# A nanobody against the antitoxin HigA

The target was the HTH-type transcriptional regulator and antitoxin HigA from Chitinophaga.

Target sequence: MKQKKSFLLETPSFEKEYEVIMEKIDVLMKKGSGNLSKADAKELQALVNIAHNYEEKNYSLPMPKTLEGIIELKMFEMKLNQKEMAELLEVTASKLSQILNRKREPDLDFIRNMYKKLHIDPKFIMEHI

Starting nanobody, numbered sequentially: DVQLVESGGGLVQPGGSLRLSCAASGFTISDYTMGWFRQAPGKEREFIGGILKLSGLTYYAVSVKGRFTISRDNSKNTLYLQMNSLRPEDTAVYYCAALKPGGNIFYEDELYWGQGTLVTVSS

A model of the two together, with the target as the first chain:
Amino acid sequence: MKQKKSFLLETPSFEKEYEVIMEKIDVLMKKGSGNLSKADAKELQALVNIAHNYEEKNYSLPMPKTLEGIIELKMFEMKLNQKEMAELLEVTASKLSQILNRKREPDLDFIRNMYKKLHIDPKFIMEHI
Amino acid sequence: DVQLVESGGGLVQPGGSLRLSCAASGFTISDYTMGWFRQAPGKEREFIGGILKLSGLTYYAVSVKGRFTISRDNSKNTLYLQMNSLRPEDTAVYYCAALKPGGNIFYEDELYWGQGTLVTVSS
């Protein structure tokens, strides 16, 4: 088996930190606004401010504007070469290469695998086809 | 032939700045995903940042994010690494790399490599 420099990576650490913050917000919100102590209300406001700043820094980063750019980003994030991505998307390496180079239009089955296998939001897919 | 030549390394004080250049020949840099790597003495080579060819977006390792900036000048066919707020732990040989067609930037054998340029951060 070819030794890869790295394994497939989990979601970036900033996303994990964001999830922890959102879980804490959810716990405080479930108490109801009328049932929060002054300390709880102050903590809730601080967490909301942190989450907002986190969203501006981490979720306002540029995203690819094309389907081939989105696939490129996924290959980078998942540490897959083109052959491995083609295997994941259930297409030949040649077909994937042609789609990435704009020599072939993605068909419906390809688009479905982008959603199912890469977890790309269908709204993004529809806006960029 | 693909050829990458790094330059701009040298001695710099902590907190200082330095800009590295990677002159490319044999290909057009905007047609390739490119990256910067570094290898500190006694350490494995690590990825520090890259620019993706299809999207044009840049990505950075956590250790350098906010301090290092990748840019390119297509008219000079040159990739740059601007390094600010340098620390002693940034001391390393810095390498430019270009991704072979169909490859992944994290697979060293799927990259074309430059020869490297030494950066020393010391008082």
């Amino acid at each position: 088996m070819k030794q890869k420099k790295s394994f497939l990576l989990e979601t970036p650490s900033f996303e994990k930190e964001y999830e922890v913050i959102m879980e804490k917000i959810d716990v405080l919100m479930k108490k109801g606004s009328g049932n929060l102590s002054k300390a709880d209300a102050k903590e809730l406001q601080a967490l909301v401010n942190i989450a907002h700043n986190y969203e501006e820094k981490n979720y306002s980063l540029p995203m690819p504007k094309t389907l081939e750019g989105i696939i490129e980003l996924k290959m980078f994030e998942m540490k897959l070469n083109q052959k491995e991505m083609a295997e994941l998307l259930e297409v030949t390496a040649s077909k994937l290469s042609q789609i990435l180079n704009r020599k072939r239009e993605p068909d419906l089955d390809f688009i479905r695998n982008m959603y199912k296998k890469l977890h790309i939001d269908p709204k993004f897919i529809m806006e960029h086809i | 032939d693909v050829q990458l030549v790094e330059s701009g390394g040298g001695l710099v004080q902590p907190g200082g700045s330095l800009r590295l250049s990677c002159a490319a020949s044999g290909f057009t840099i905007s047609d390739y995903t490119m990256g910067w790597f570094r290898q500190a003495p006694g350490k494995e080579r690590e990825f520090i940042g890259g620019i993706l060819k299809l999207s044009g977006l840049t990505y950075y390792a956590v250790s350098v994010k906010g301090r290092f900036t990748i840019s390119r000048d297509n008219s000079k066919n040159t990739l740059y690494l601007q390094m600010n707020s340098l620390r002693p732990e940034d001391t390393a040989v810095y390498y430019c790399a270009a991704l072979k067609p169909g490859g992944n930037i994290f697979y060293e054998d799927e990259l074309y490599w430059g020869q490297g340029t030494l950066v020393t951060v010391s008082s």

All structures and binding effects described here were computed by a predictive model, not measured in a laboratory.

## The CDR2 and CDR3 loops

The starting nanobody served as the template for Leu52→Asn/Leu54→Lys/Glu110→Gln. In CDR2, Leu52 had rested on HigA's Glu72, Leu73 and Phe76, and Leu54 on its Glu68 and Glu72; in CDR3, Glu110 had hydrogen-bonded to target Asn81. The mutant was a poorer predicted binder and could not be placed reliably. Making both leucines polar may have weakened packing against the target helix.

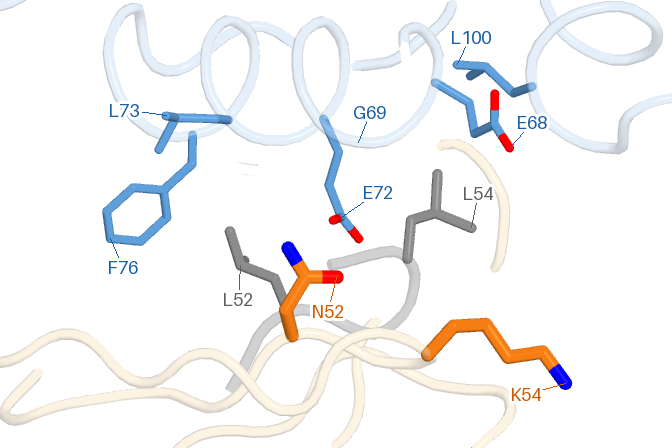
Leu52→Asn/Leu54→Lys overlaid on the template's pose, with old side chains gray, new ones orange and target residues, including Glu72 and Phe76, blue. In every panel, a dashed line is a polar contact in that particular model; the description keeps to bonds found in a majority of the models.

Ile105→Pro/Tyr107→Phe/Glu108→Met altered CDR3. Ile105 had touched target Phe76, Tyr107 had hydrogen-bonded to target Lys4, Glu84 and the Lys79 backbone, and Glu108 had formed a salt bridge with target Lys5. A poorer predicted binder resulted, its position uncertain. Proline's backbone constraint or the removal of polar groups could have been responsible.

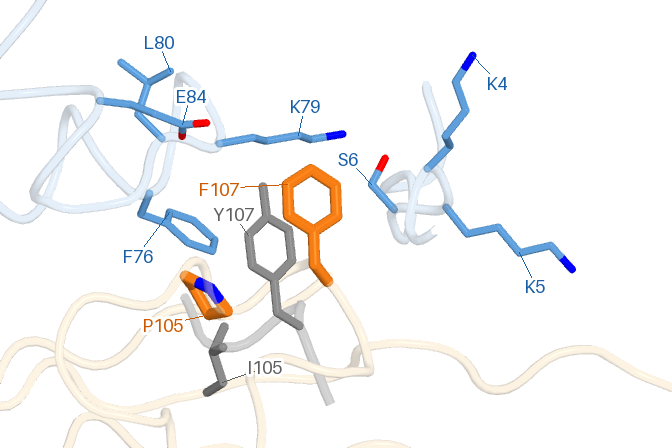
Tyr107→Phe/Ile105→Pro near target Lys4, Phe76, Lys79 and Glu84.

In Leu54→Val/Asn104→His/Phe106→Pro, the leucine beside target Glu68 and Glu72 was shortened. Asn104 had hydrogen-bonded to HigA's backbone at Met75 and Leu80, and Phe106 had lain against its Phe76 and Lys79. This too was a poorer predicted binder. No dependable complex emerged, perhaps because histidine and proline disturbed the fit of CDR3.

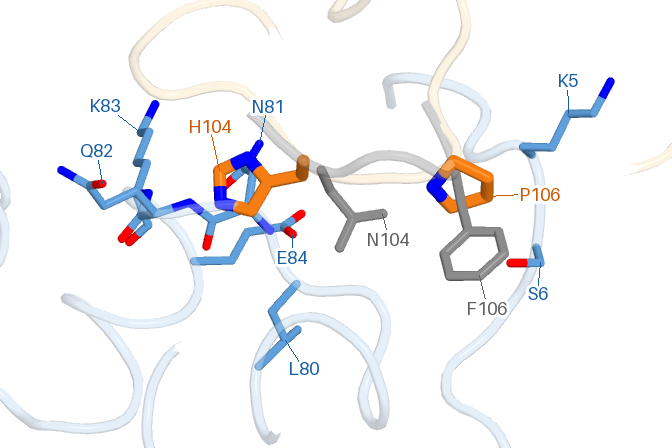
Asn104→His/Phe106→Pro overlaid near target Ser6, Leu80 and Asn81.

Leu54→Phe/Tyr59→Thr enlarged that same leucine and trimmed a tyrosine that had covered target Leu73 and Phe76. The mutant was a comparable predicted binder, and the template was retained. Phe54 additionally reached target Leu100, whereas Thr59 kept only the Phe76 contact, so a gain and a loss may have cancelled.

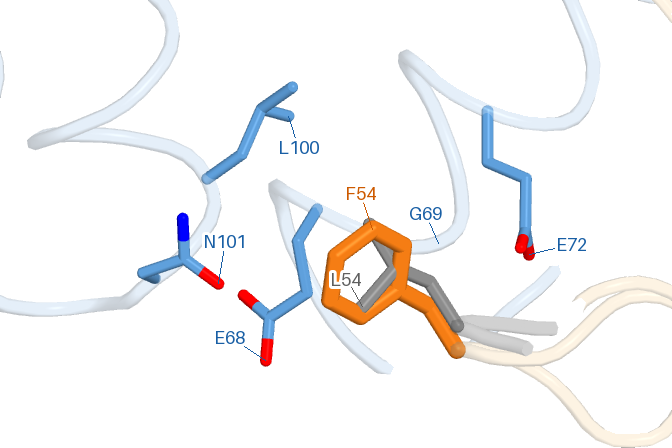
Leu54→Phe beside target Glu68, Glu72 and Leu100.

## Around HigA's Phe76 and Lys79

Leu57→Asn/Phe106→Leu/Tyr107→Asn replaced a leucine lying on target Pro62 and Pro64, together with both CDR3 rings next to target Lys79. It made a poorer predicted binder with no settled orientation. The small, polar asparagines may have supplied too little packing surface, although no substitution was tested alone.

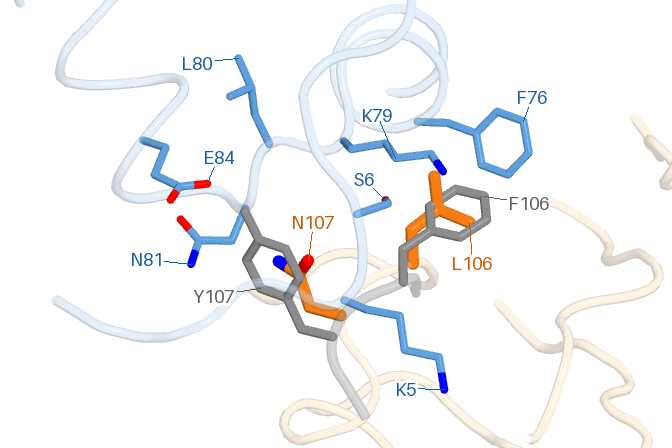
Phe106→Leu/Tyr107→Asn overlaid near target Phe76, Lys79 and Glu84.

Leu54→Phe/Phe106→Asn changed residues that had touched HigA at Glu68 and Glu72, and at Phe76 and Lys79, respectively. The pair gave a poorer predicted binder whose contacts could not be trusted. Since Phe54 had been tolerated earlier, the likelier cause was a polar amide facing the target's Phe76 ring.

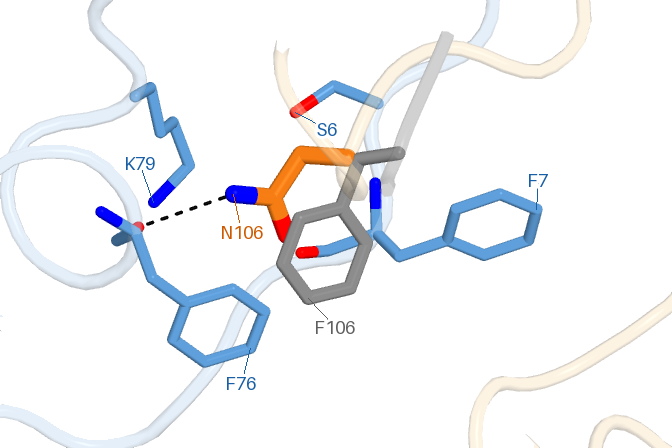
Phe106→Asn near target Phe7, Phe76 and Lys79.

Gly102→Arg/Phe106→Trp/Asp109→Arg enlarged the ring beside target Phe76 and added two positive charges. Gly102 had shared a backbone hydrogen bond with target Gln82, while Asp109 had only grazed target Lys2. The mutant was a poorer predicted binder and lacked a credible placement. Crowding, or repulsion from HigA's lysines, was a plausible reason.

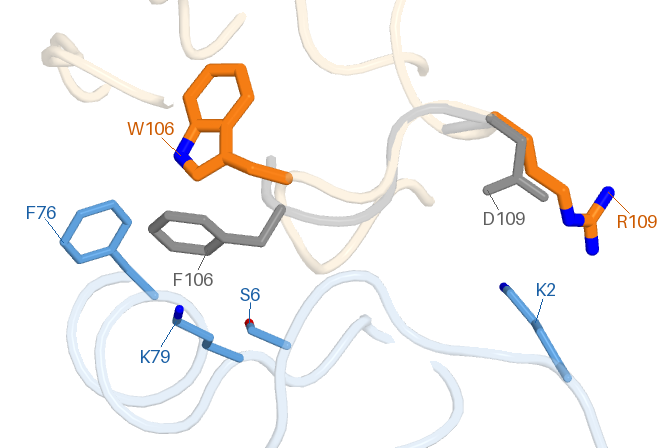
Phe106→Trp/Asp109→Arg overlaid near target Lys2, Phe76 and Lys79.

With Leu54→Asn/Phe106→Tyr, polar groups entered two positions that had packed against target Glu72 and Phe76, respectively. The outcome was a poorer predicted binder of uncertain geometry. Burying an amide or hydroxyl without a partner is costly, which may have mattered here.

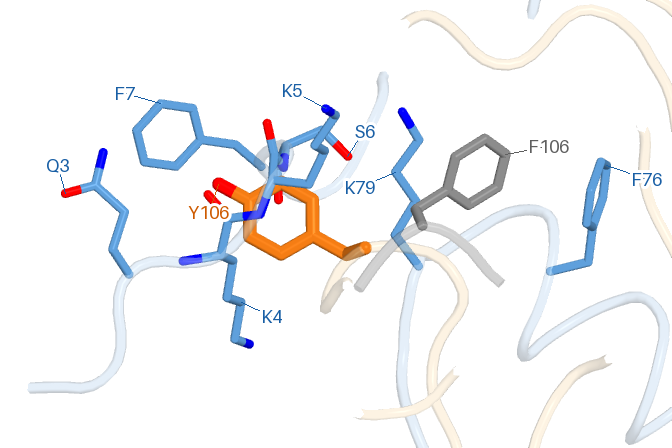
Phe106→Tyr overlaid near target Phe7, Phe76 and Lys79.

Leu52→Arg/Glu110→Val exchanged the leucine on target Glu72, Leu73 and Phe76 and the glutamate bonded to target Asn81. Again the mutant was a poorer predicted binder, with no reliable interface. Arginine may have suited this largely nonpolar patch badly, despite the target glutamate nearby.

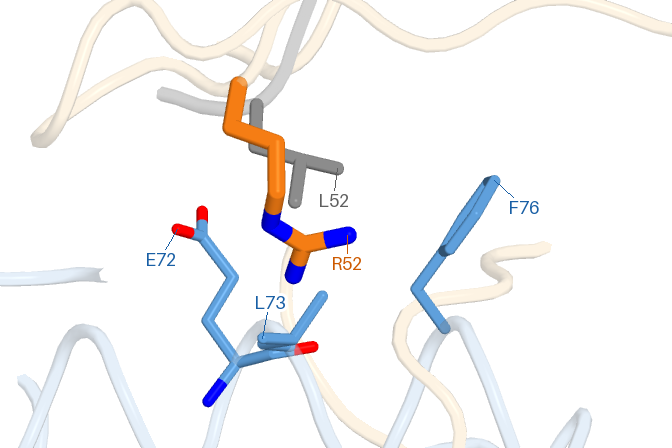
Leu52→Arg overlaid against target Glu72, Leu73 and Phe76.

Lys53→Tyr/Gly102→Asn/Asn104→Leu involved backbone hydrogen bonds: the main chains of Lys53 and Gly102 had engaged target Glu72 and Gln82, and Asn104 the target main chain at Met75 and Leu80. It yielded a poorer predicted binder that could not be positioned with confidence. Leucine's inability to replace the asparagine's side-chain bonds offered one explanation.

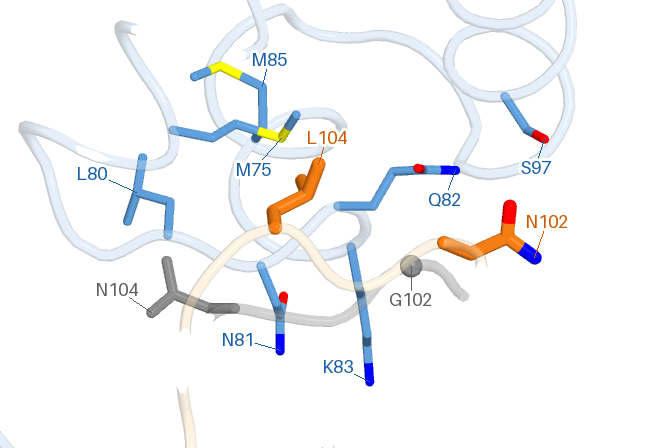
Asn104→Leu/Gly102→Asn near target Met75, Leu80 and Gln82.

## CDR3 and HigA's N-terminal segment

Phe106→Leu/Tyr107→Phe replaced the ring on target Phe76 and Lys79 and removed the hydroxyl bonded to target Lys4 and Glu84. This mutant was a far better predicted binder and became the template. Leu106 kept both neighbours, reached target Leu9 and formed a backbone hydrogen bond with target Phe7, while Phe107 lay along target Lys4, Lys5, Ser6 and Lys79. Nanobody Arg45 and Glu108 also gained contact with that Phe7.

The slimmer, nonpolar pair probably let HigA's N-terminal segment settle against the nanobody. Each substitution had already appeared in a poorer mutant, so either they needed each other or their earlier companions had masked a benefit.

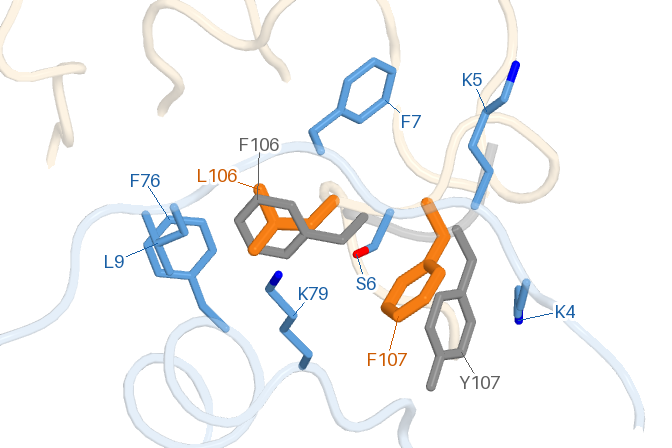
Phe106→Leu/Tyr107→Phe beside target Lys4 through Phe7, Leu9, Phe76 and Lys79.

Phe107→Ile/Asp109→Asn changed the ring lying along target Lys4 to Ser6 and an aspartate at the fringe of Lys4. Compared with the new template, it was a poorer predicted binder. Asn109 remained peripheral and Ile107 only brushed target Lys79, suggesting that a branched side chain could not span the surface the ring had covered.

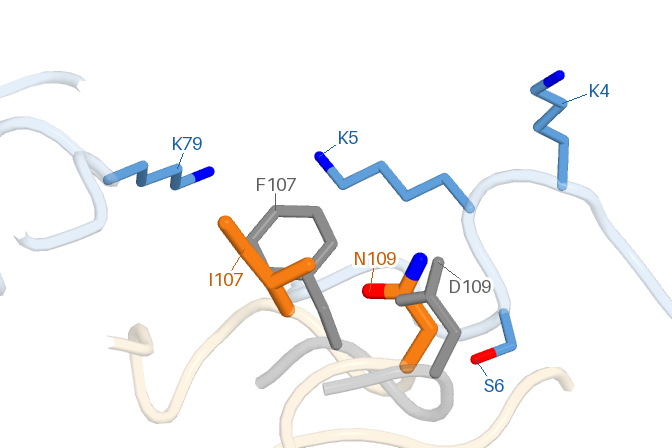
Phe107→Ile/Asp109→Asn near target Lys4, Lys5, Ser6 and Lys79.

## CDR2 and the helix bearing HigA's Glu72

Before Leu52→Phe/Leu54→Tyr/Glu108→Leu, Leu52 had touched target Glu72 and Leu73, Leu54 target Glu68, Glu72 and Leu100, and Glu108 target Phe7. The substitutions produced a better predicted binder, which became the template. Tyr54 preserved the leucine's contacts and added a hydrogen bond to target Asn101; Phe52 met target Glu72 and Phe76, and Leu108 target Lys5. Tyrosine's combination of a broad ring and a polar tip plausibly helped, though its effect was not isolated.

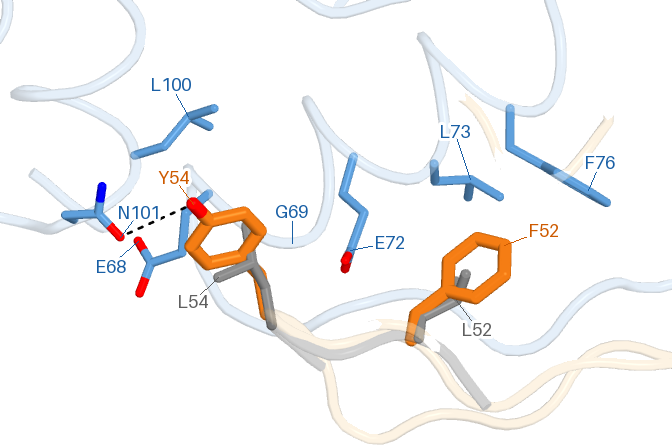
Leu54→Tyr/Leu52→Phe against target Glu72, Phe76, Leu100 and Asn101.

Phe52→Leu/Thr58→Ile/Leu108→Glu reversed two of those substitutions, beside target Phe76 and Lys5, and replaced a threonine that had scarcely reached target Pro62. A better predicted binder again, it took over as the template. Leu52 kept the phenylalanine's partners, Glu108 and framework Phe37 regained target Phe7, and Tyr59 returned to target Leu9. Ile58 merely skimmed target Leu61, so its contacts explained little. Renewed packing on the N-terminal segment may have supplied the gain.

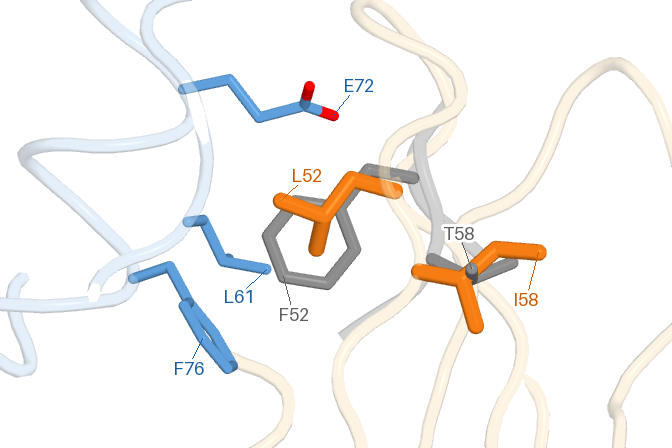
Phe52→Leu/Thr58→Ile near target Leu61, Glu72 and Phe76.

## The centre and flanks of CDR3

Asn104→Tyr/Leu106→Met/Asp109→Tyr replaced the amide bonded to target Met75 and Leu80, the leucine among target Leu9, Phe76 and Lys79, and an aspartate by then salt-bridged to target Lys4. The mutant was a far poorer predicted binder, without a trustworthy arrangement. Bulky tyrosines probably could not reproduce the short polar links.

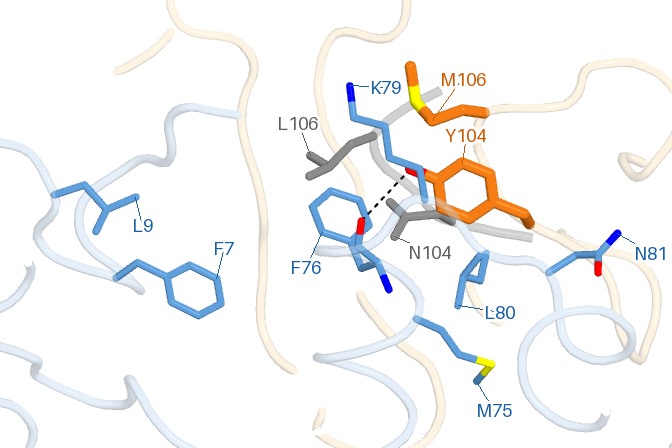
Asn104→Tyr/Leu106→Met near target Leu9, Met75, Phe76 and Leu80.

Leu52→Phe/Phe107→Arg altered the leucine on target Glu72 and Phe76 and the ring along target Lys4 to Ser6. It was about as good a predicted binder as the template, which stayed. The nanobody shifted: Phe52 kept the same partners, and Arg107 bonded to HigA's Lys79 backbone and paired with its Glu84, but Leu106 lost its hydrogen bond to target Phe7. The new polar contacts apparently offset a looser hold on the N-terminal segment.

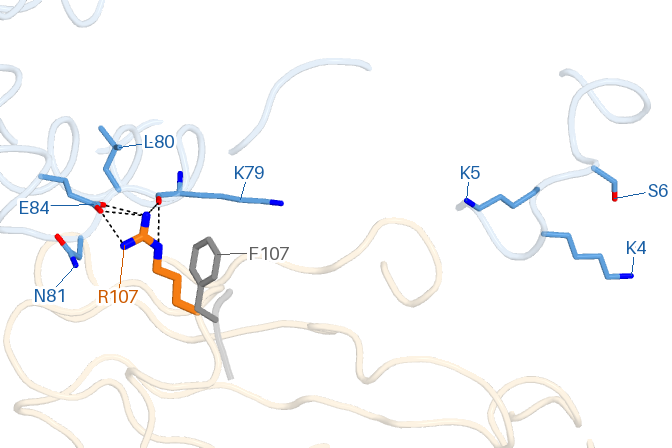
Phe107→Arg near target Lys4, Lys79 and Glu84.

In Tyr59→Asn/Glu108→Leu/Asp109→Glu, the outgoing tyrosine had touched target Leu9, Leu61 and Phe76, the glutamate target Phe7, and the aspartate target Lys4. The result was a far poorer predicted binder with an ill-defined interface. Leu108 had been tolerated before and the change at 109 conserved charge, so suspicion fell on the lost ring. Threonine had been accommodated at 59, but in a template where that position did not yet touch target Leu9.

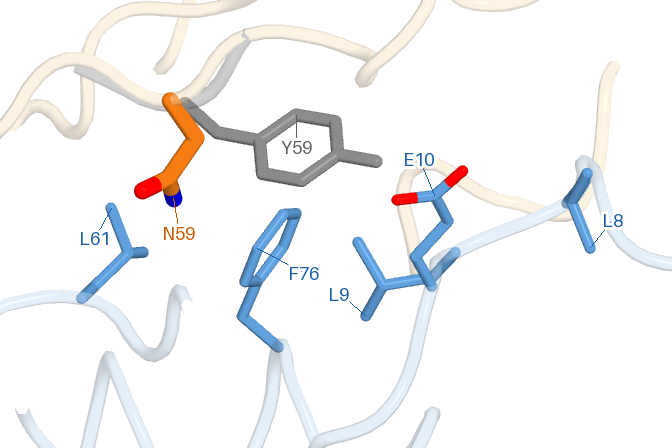
Tyr59→Asn overlaid near target Leu9, Leu61 and Phe76.

## The whole interface

The best design carried Leu54→Tyr/Thr58→Ile/Phe106→Leu/Tyr107→Phe and was a far better predicted binder than the starting nanobody.

Final sequence: DVQLVESGGGLVQPGGSLRLSCAASGFTISDYTMGWFRQAPGKEREFIGGILKYSGLIYYAVSVKGRFTISRDNSKNTLYLQMNSLRPEDTAVYYCAALKPGGNILFEDELYWGQGTLVTVSS

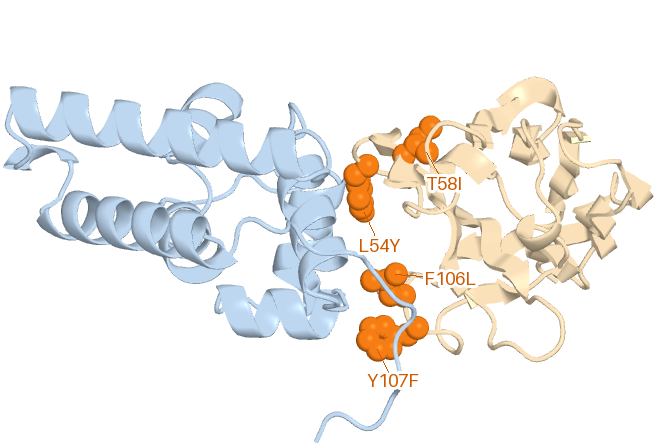
The final complex, with HigA pale blue, the nanobody pale orange and side chains that differ from the start as orange spheres.

The predictions favored nonpolar cover for HigA's Phe76, supplied by nanobody Phe47, Leu52, Tyr59, Ile105 and Leu106. Along the target's N-terminal segment they favored Leu106 paired with Phe107, with Glu108 and framework residues surrounding target Phe7. Arginine appeared tolerable at 107 through different contacts.

Polar anchors completed the preferred interface: the backbone of nanobody residues 53 to 55 and the Ser55 hydroxyl held target Glu72, Tyr54 reached target Asn101, Gly102 and Asn104 bonded to the target backbone, and Asp109 paired with target Lys4.

The predictions disfavored mutants with asparagine or positive charge at nanobody positions 52 and 54, proline at 105 or 106, larger residues at 102 and 104, polar or larger side chains at 106, isoleucine at 107, or asparagine at 59. Because substitutions always came in groups, these preferences remained inferences from combinations.